# Exploring a minibinder against a thiol:disulfide interchange protein

The target is a thiol:disulfide interchange protein from Flavobacteriales.

Target sequence: MKNLKIYLICFATINFSLLLSQDKIPSINLKTIDGKTINTKSLSNKNGLTVYSFWATWCVPCINELDDIDKDIEKWKEANVNVIAVSTDDSRTKRRVRPMINGKNWDFAIYLDENQDLKRALNISGIPHTIVVKGNKIIYRRIGYKPGDEKNLYEFILSQKEKYDEKT

Starting binder sequence: MSKEELMEKFKELKGLSNEEFLKRFKEIQKEYPELIRKYGDDIYDELIEQGEDKKFADLLQFYIIEFYNQ

Predicted starting complex, target first:
């Protein structure tokens, strides 16, 4: 062995990184726009990836990201990616969610985190915030949005889809 | 002008085509921008409580939210 110290450091670093990469999507109840309860466990994408986009009706950069994703939503569907927009609107603004959705006609799922339980469980301090989930494991996080970030996200997803397909 | 009078002006948009709805909404927005900022969410709530068509109320509120975000 070339350097036992190097192997121990690399082993410890790899194990620490694996523990961090084992962050999981928590089991949290969300609301549909019609007020029905749905749990994050039922949103798992067994054969692909899930993108959770945390937004609010007052968050212009969030809305711009969702608009930009929607422009190419068919590519995301073809890549077997579920896009889920999670509203973080509170009691003052949650009534705006249904009108916004009906006006935008976004072709992805929208759920409400009305009490912000999911946002808090994920330690999300602000929006826009985007995560990618494989099974129940969080494999990507991004804070903020600027035009083009959705294309970089899509390229990341394609790279993970190739790895996912190879494992199956 | 009152919240109620603004709401009655918005009710004139019922049944318009999407193009005419937006055109008429922007005319009202230009004339009463401060009333819309003050009462927009209250108008939506009241339309729903009155049993107005949800599709109409939602479309109106969508344009009000778009105005808020300008």
């Amino acid at each position: 062995m070339k350097n036992l110290k190097i192997y121990l450091i690399c082993f410890a670093t790899i194990n620490f990184s694996l523990l961090l990469s084992q962050d999981k999507i928590p089991s949290i109840n969300l609301k549909t726009i019609d007020g029905k309860t749905i749990n994050t466990k039922s949103l798992s994408n067994k054969n692909g990836l899930t993108v959770y986009s945390f937004w609010a009706t007052w968050c212009v950069p969030c809305i711009n990201e969702l608009d930009d994703i929607d422009k190419d939503i068919e590519k995301w569907k073809e890549a077997n990616v579920n896009v889920i927009a999670v509203s973080t609107d509170d009691s003052r603004t949650k009534r705006r969610v249904r009108p916004m959705i009906n006006g935008k006609n976004w072709d992805f799922a929208i759920y409400l985190d009305e009490n912000q339980d999911l946002k808090r469980a994920l330690n999300i301090s602000g929006i826009p915030h985007t995560i990618v989930v494989k099974g129940n494991k969080i494999i990507y996080r991004r804070i903020g949005y600027k035009p083009g970030d959705e294309k970089n996200l899509y390229e990341f997803i394609l790279s993970q889809k190739e790895k996912y397909d190879e494992k199956t | 002008m009152s919240k109620e009078e603004l709401m009655e002006k918005f009710k004139e948009l019922k049944g318009l085509s999407n193009e005419e709805f937006l055109k008429r909404f922007k005319e009202i927005q230009k004339e009463y921008p401060e009333l819309i900022r003050k009462y927009g969410d209250d108008i939506y709530d009241e339309l729903i409580e009155q049993g107005e068509d949800k599709k109409f109320a939602d479309l109106l509120q969508f344009y009000i939210i778009e105005f808020y975000n300008q």

Every structure and change in binding described here is a computed prediction, not a measurement.

## Round 1: Tyr44 to Asp

In the starting design, Tyr44 on the binder's third helix rests against the target's Pro99. Is it correct to say that replacing it with Asp improves binding?

Yes, the variant is predicted to outperform the start. Asp44 forms salt bridges with target Arg95 and Arg98. Binder Lys54 and Asp58 also pick up contacts with Arg98, while binder Asp41 trades its packing and salt bridge with Arg95 for a backbone hydrogen bond. A negative charge probably suits this arginine-rich spot better than a ring does. This design becomes the running best.

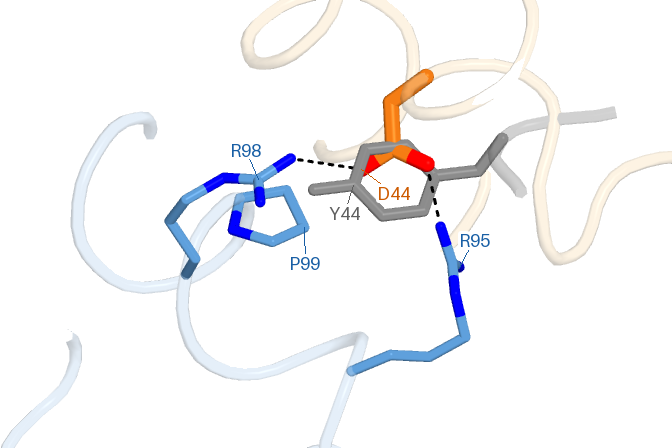
Tyr44 to Asp, with the old side chain in gray, the new one in orange, and target Arg95, Arg98 and Pro99 in blue. Throughout, dashed lines are the polar contacts of just the one model drawn; the discussion ignores those that don't recur across predictions.

## Round 2: Asp44 to Glu

The binder's new Asp44 pairs with target Arg95 and Arg98. Is the interaction likely to be reinforced by lengthening it to Glu?

No, it is predicted to be undermined. Glu44 pairs only with Arg98, and binder Lys54 loses its contact with that arginine. Since the charge is the same, the extra methylene presumably places it less well. Asp44 stays.

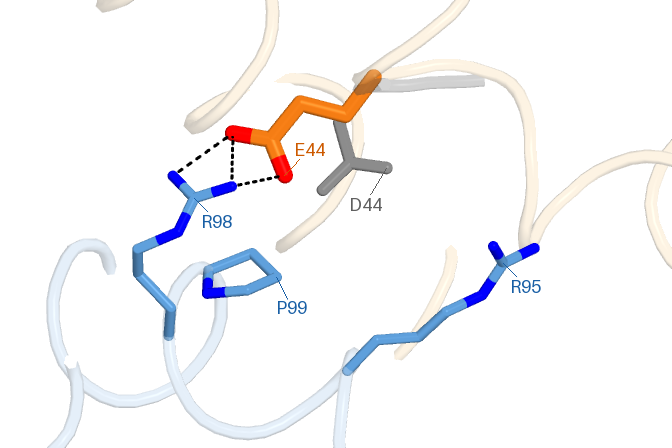
Asp44 to Glu, beside target Arg95, Arg98 and Pro99.

## Round 3: Asn69 to Thr

Asn69, on the binder's fourth helix, hydrogen-bonds to the backbone of target Thr57 and touches Val60. Before Thr goes on the order sheet, does it hurt binding?

Yes, predicted binding suffers badly, and the binder can no longer be placed reliably on the target. Thr is shorter and branches near the backbone, so its hydroxyl may not reach where the amide does. Asn69 is kept.

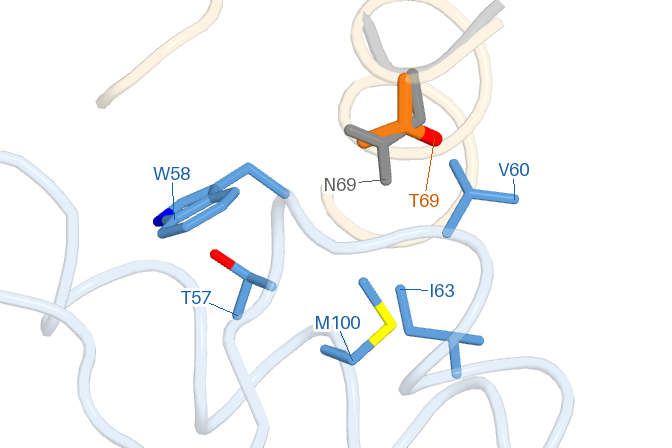
Asn69 to Thr, overlaid on the earlier design's pose near target Thr57, Trp58, Val60, Ile63 and Met100.

## Round 4: Lys54 to Glu

Lys54, on the binder's fourth helix, lies against target Arg98, bringing two positive charges close together. What is the binding consequence of switching it to Glu?

Predicted binding is reduced. Glu54 makes no lasting contact with the target, and binder Ile65 slips off target Pro99. The lysine's long hydrocarbon stem seems to offer packing that an opposite charge does not make up for, so the replacement is dropped.

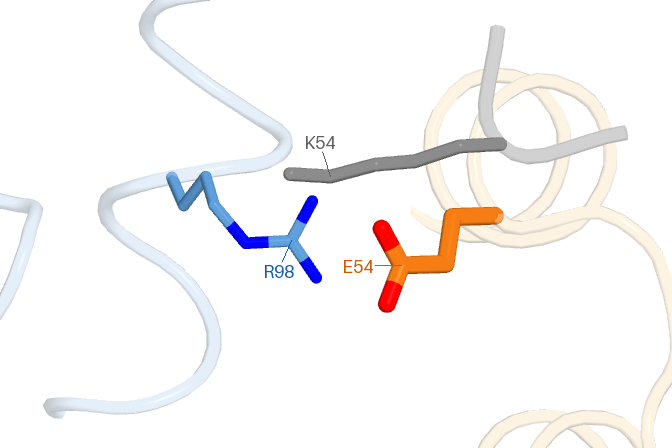
Lys54 to Glu, with target Arg98.

## Round 5: Asp41 to Phe

Asp41, on the binder's third helix, has a backbone hydrogen bond with target Arg95 and a salt bridge with Arg96. What does Phe in its place do to binding?

It severely impairs modelled binding, leaving no dependable bound arrangement. Aromatic rings can stack on arginine, but Phe cannot form a salt bridge and may be too bulky here. The running best keeps Asp41.

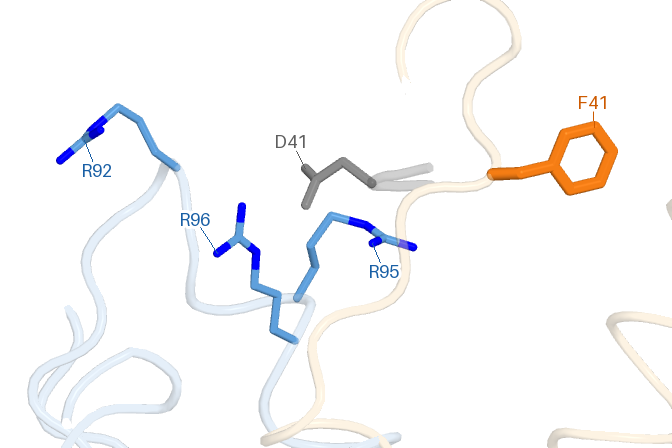
Asp41 to Phe, superimposed on the earlier design's pose with target Arg92, Arg95 and Arg96.

## Round 6: Lys54 to Asp

Binder Lys54 still leans on target Arg98. Is it correct to say that a variant with Asp here outperforms the running best?

No, it is predicted to underperform. Asp54 does not hold on to the target, and binder Ile65 loses touch with target Pro99, although binder Asp41 regains its packing and salt bridge with target Arg95. As with Glu, the likely cost is lost packing against Arg98. The running best is unchanged.

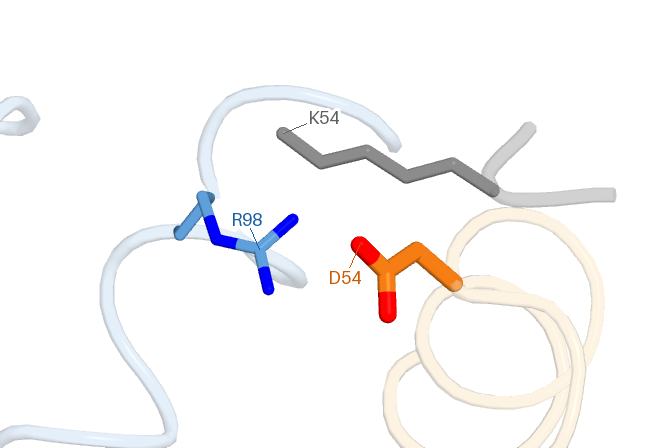
Lys54 to Asp, with target Arg98.

## Round 7: Ile65 to Leu

Ile65, on the binder's fourth helix, sits against target Arg96 and Pro99. Is its isomer Leu likely to reinforce the interaction?

No, the computed interaction is greatly undermined. Leu65 touches target Arg96 and Met100, and binder Lys54 comes away from target Arg98. These modest shifts do not explain so large a loss, though the position of the side chain's branch may matter to the fit. Ile65 remains.

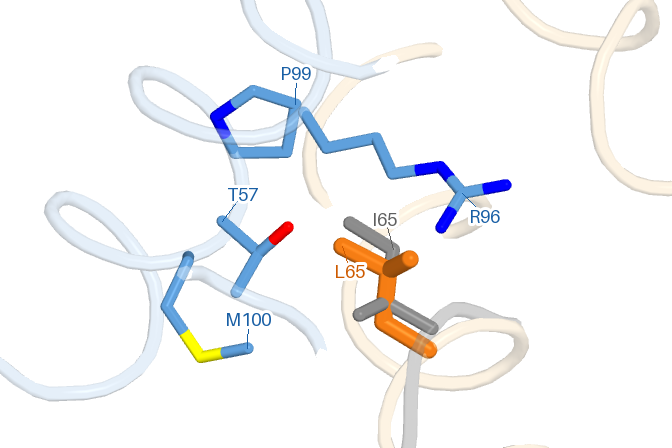
Ile65 to Leu, among target Thr57, Arg96, Pro99 and Met100.

## Round 8: Gln61 to Met

Gln61, on the binder's fourth helix, contacts target Pro99. Would ordering the design with Met here hurt binding?

No, it is predicted to help. Met61 keeps the Pro99 contact and also reaches target Arg96. Elsewhere, binder Asp41 loses its hydrogen bond and Asp44 its salt bridge with target Arg95, and binder Lys54 leaves target Arg98. A flexible, nonpolar chain lying across the proline ring and the arginine's stem apparently outweighs those losses. Met61 joins Asp44 in the running best.

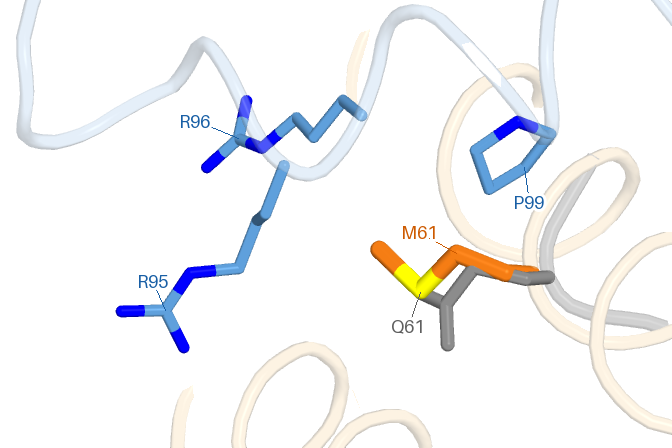
Gln61 to Met, beside target Arg95, Arg96 and Pro99.

## Round 9: Phe62 to Asp

The binder's next residue, Phe62, covers target Met100, Gly103 and Lys104. In short, what follows for binding if it becomes Asp?

Expected binding is sharply reduced, and no trustworthy complex emerges. Because glycine has no side chain, it leaves room for a ring to lie close against the target's helix. A small, charged Asp probably cannot fill that space, even with a lysine nearby to attract it. Phe62 is retained.

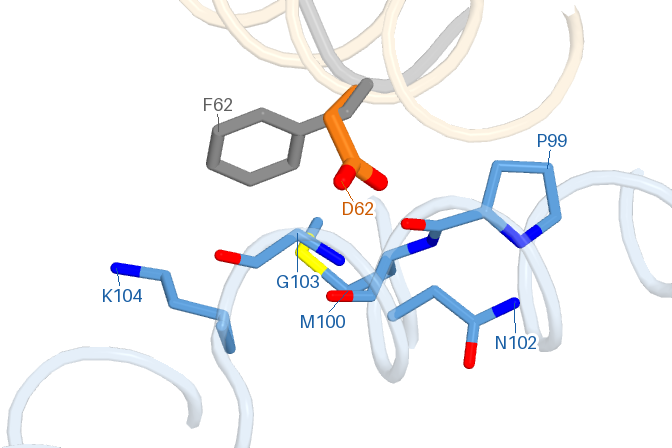
Phe62 to Asp, overlaid on the earlier design's pose near target Pro99, Met100, Asn102, Gly103 and Lys104.

## Round 10: Glu12 to Lys

Glu12, on the binder's first helix, has no regular partner on the target. What does reversing its charge with Lys do to binding?

It leaves predicted binding essentially unchanged. Lys12 finds no partner either, and the position is probably too remote for its charge to matter. The replacement is not carried forward.

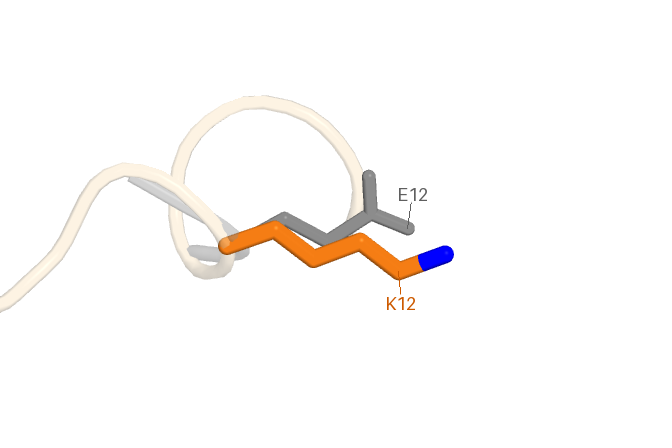
Glu12 to Lys, with no target residue near enough to be shown.

## Round 11: Lys54 to Leu

In the running best, binder Lys54 no longer makes a consistent contact with the target. Is it correct to say that a Leu variant binds better?

Yes, it is predicted to outperform the running best. Leu54 settles against target Arg98. Binder Asp44 and Met61 now both lie against target Arg95, and Asp44 recovers its salt bridge there. Leu plausibly supplies the hydrocarbon surface that Lys once offered Arg98, without the repelling charge. It is carried forward with Asp44 and Met61.

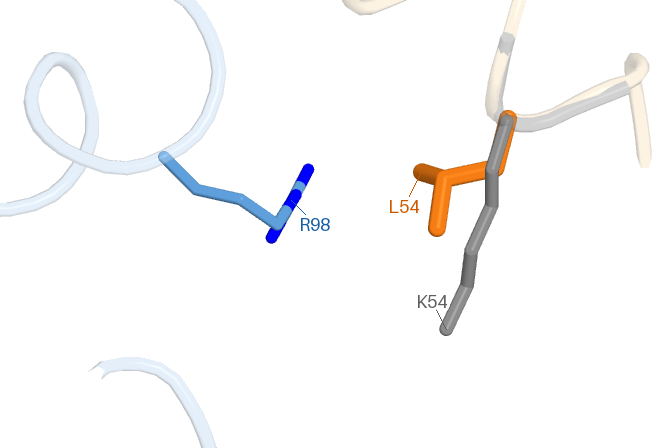
Lys54 to Leu, with target Arg98.

## Round 12: Asp58 to Met

Asp58, on the binder's fourth helix, forms a salt bridge with target Arg98, touches Pro99 and hydrogen-bonds to Asn102. Before a Met version is ordered, is there a cost to binding?

Yes, modelled binding suffers heavily, and the binder's placement becomes uncertain. Met could in principle rest on the proline, but it cannot reproduce the carboxylate's polar interactions, which is the likely problem. Asp58 stays.

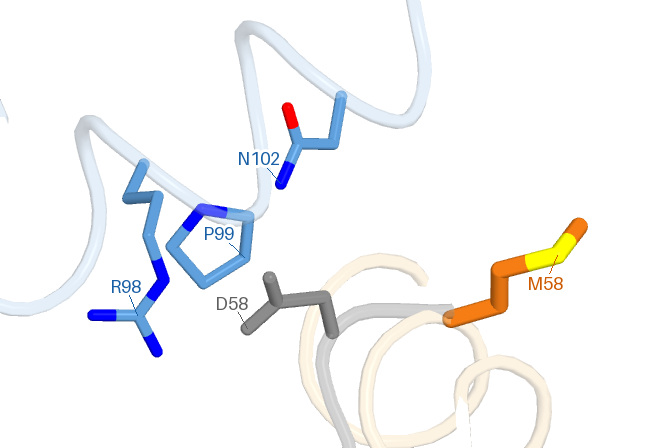
Asp58 to Met, superimposed on the earlier design's pose with target Arg98, Pro99 and Asn102.

## Round 13: Leu54 to Glu

Binder Leu54 rests on target Arg98. Is Glu in this position likely to reinforce the interaction?

No, the prediction is a weaker interaction. Glu54 does form a salt bridge with Arg98 this time, but binder Asp41 and Met61 both lose their packing against target Arg95. Together with the earlier acidic replacements, this suggests that nonpolar contact is worth more than charge pairing at position 54. Leu54 is kept.

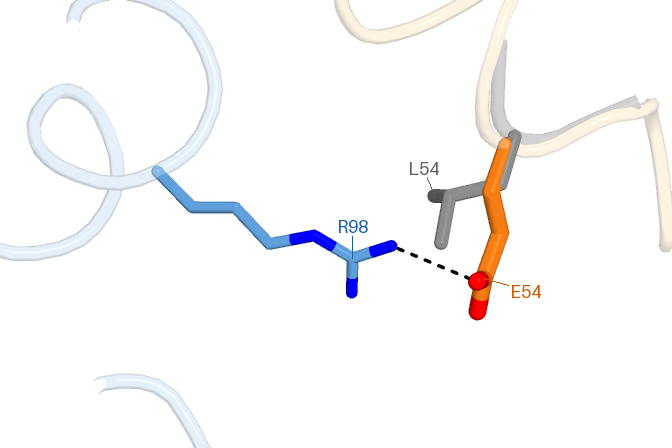
Leu54 to Glu, with target Arg98.

## Round 14: Met61 to Phe

Binder Met61 now spans target Arg95, Arg96 and Pro99. What is the consequence for binding of exchanging it for Phe?

Computed binding is greatly reduced. Phe61 touches the same residues, and only the packing of binder Asp41 against target Arg95 disappears, so the contacts hardly account for the size of the drop. A rigid ring may fit this surface less comfortably than a flexible chain. Met61 remains.

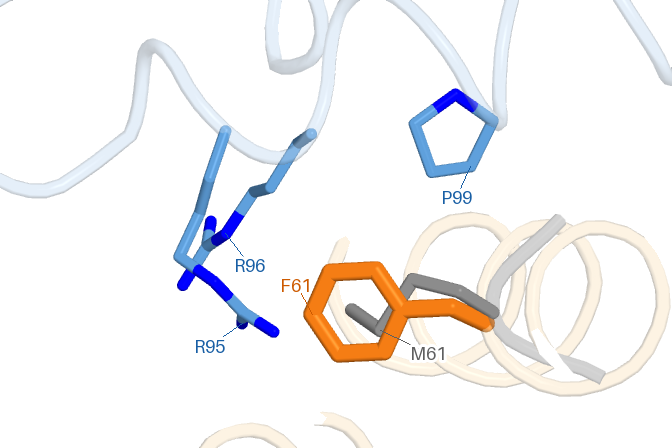
Met61 to Phe, beside target Arg95, Arg96 and Pro99.

## Round 15: Asp41 to Trp

Binder Asp41 currently lies against target Arg95 and pairs with Arg96. How does replacing it with Trp affect binding?

It strongly impairs predicted binding, with no well-defined position for the binder. Like Phe, Trp removes the charge and adds bulk at once, so either change could be responsible. The running best keeps Asp41.

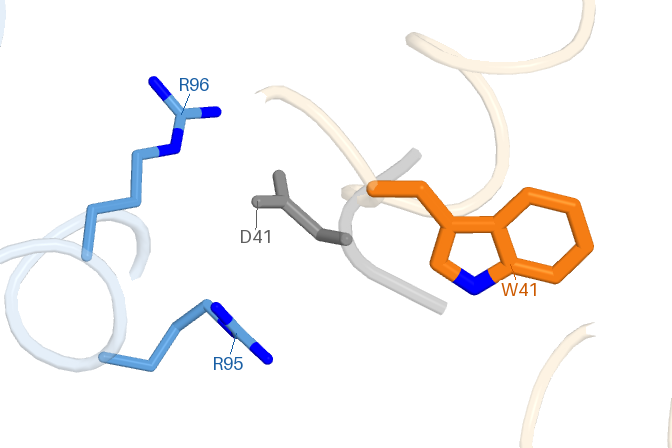
Asp41 to Trp, overlaid on the earlier design's pose near target Arg95 and Arg96.

## Round 16: Tyr68 to Gly

Tyr68, near the end of the binder's fourth helix, presses against target Arg96. Is it correct to say that a Gly variant outperforms the running best?

No, it is predicted to underperform by a wide margin, and how it would sit on the target is unclear. Gly removes the ring that meets the arginine and also tends to destabilize helices, and both effects may contribute. Tyr68 is retained.

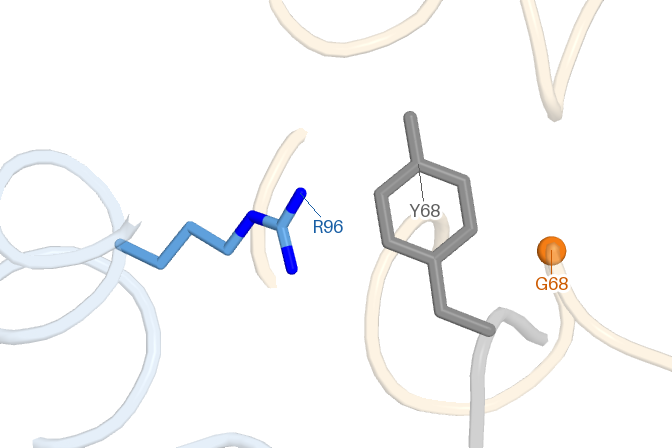
Tyr68 to Gly, superimposed on the earlier design's pose with target Arg96.

## Round 17: Glu66 to Phe

Glu66 is also on the binder's fourth helix but makes no persistent contact with the target. Is Phe here likely to reinforce the interaction?

No, the modelled interaction is severely undermined, and no reliable bound structure results. No lost contact of Glu66 explains this. A large hydrophobic ring might disturb neighboring side chains or the way the helix meets the target. The replacement is set aside.

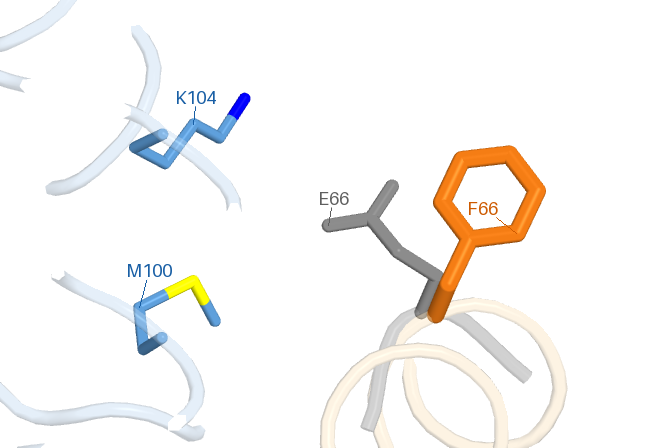
Glu66 to Phe, with target Met100 and Lys104.

## Round 18: Glu66 to Ser

Binder Glu66 is therefore still in place, without a partner on the target. If Ser goes on the order sheet instead, does binding suffer?

No, the replacement is predicted to be essentially neutral. Ser66 does not engage the target either. The negative charge thus seems dispensable, which points to the size or hydrophobicity of Phe as the trouble in the previous round. The running best keeps Glu66.

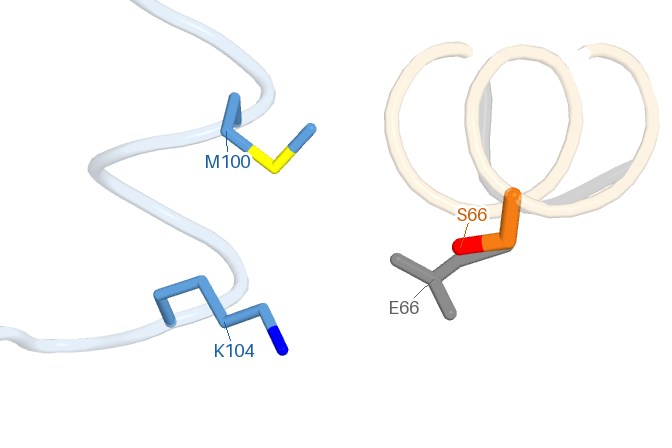
Glu66 to Ser, with target Met100 and Lys104.

## Round 19: Asp58 to Gly

Binder Asp58 retains its salt bridge with target Arg98, its contact with Pro99 and its hydrogen bond to Asn102. What is the binding consequence of trimming it to Gly?

Predicted binding is much reduced, and the binder has no convincing placement. Gly may loosen the helix, but helix-friendly Met also fares very poorly, so the loss of the aspartate's interactions is the likelier shared cause. Asp58 stays.

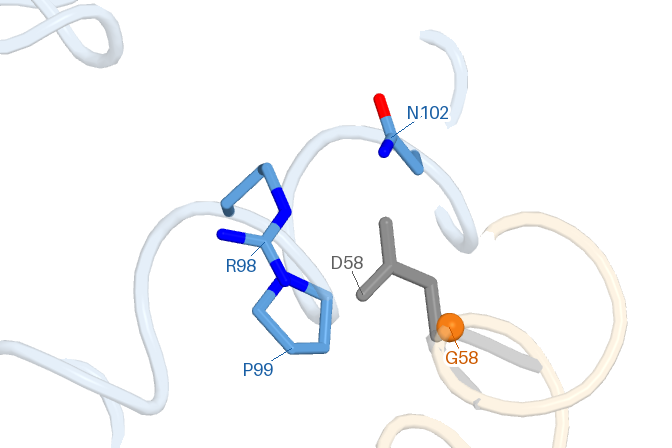
Asp58 to Gly, overlaid on the earlier design's pose near target Arg98, Pro99 and Asn102.

## Which design is best overall?

The design from round 11, which carries Tyr44 to Asp, Gln61 to Met and Lys54 to Leu, is the best overall. It is predicted to bind far better than the start, and its interface is modelled with confidence.

Final binder sequence: MSKEELMEKFKELKGLSNEEFLKRFKEIQKEYPELIRKYGDDIDDELIEQGEDLKFADLLMFYIIEFYNQ

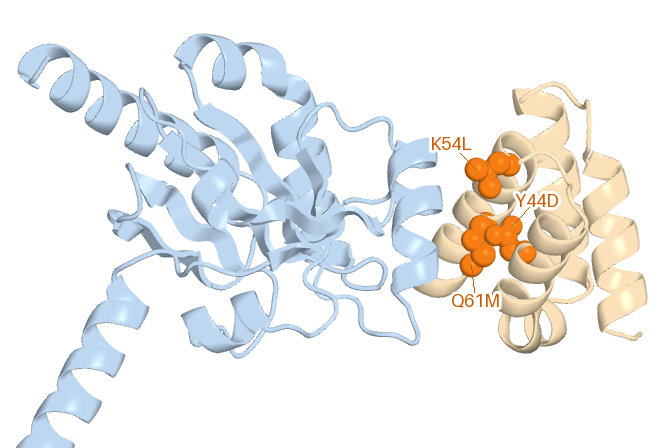
The whole final complex, with the target in pale blue, the binder in pale orange and the side chains that differ from the start as orange spheres.

## What does this target want from a binder?

The predictions favor short acidic side chains facing the target's Arg95, Arg96 and Arg98. On the binder's third helix, Asp41 pairs with Arg96, while Asp44 and the untested Asp45 pair with Arg95. On its fourth helix, Asp58 links target Arg98 and Asn102.

They also favor closely fitted nonpolar contact along that fourth helix. Binder Leu54 meets target Arg98, flexible Met61 spans target Arg95, Arg96 and Pro99, and Ile65 rests on target Arg96 and Met100. Aromatic rings suit binder position 62, over target Met100, Gly103 and Lys104, and position 68, against target Arg96. Near the helix's end, binder Asn69 supplies a hydrogen bond to the backbone of target Thr57.

The predictions argue against large rings at binder positions 41, 61 and 66, against removing the rings at 62 and 68, and against giving up Asp58. Acids at 54 are disfavored too, so a nearby arginine does not always call for a negative charge. Even the conservative Asp44 to Glu lowers predicted binding, and Ile65 to Leu and Asn69 to Thr lower it greatly, which suggests that side-chain length and branching must match this surface along with charge.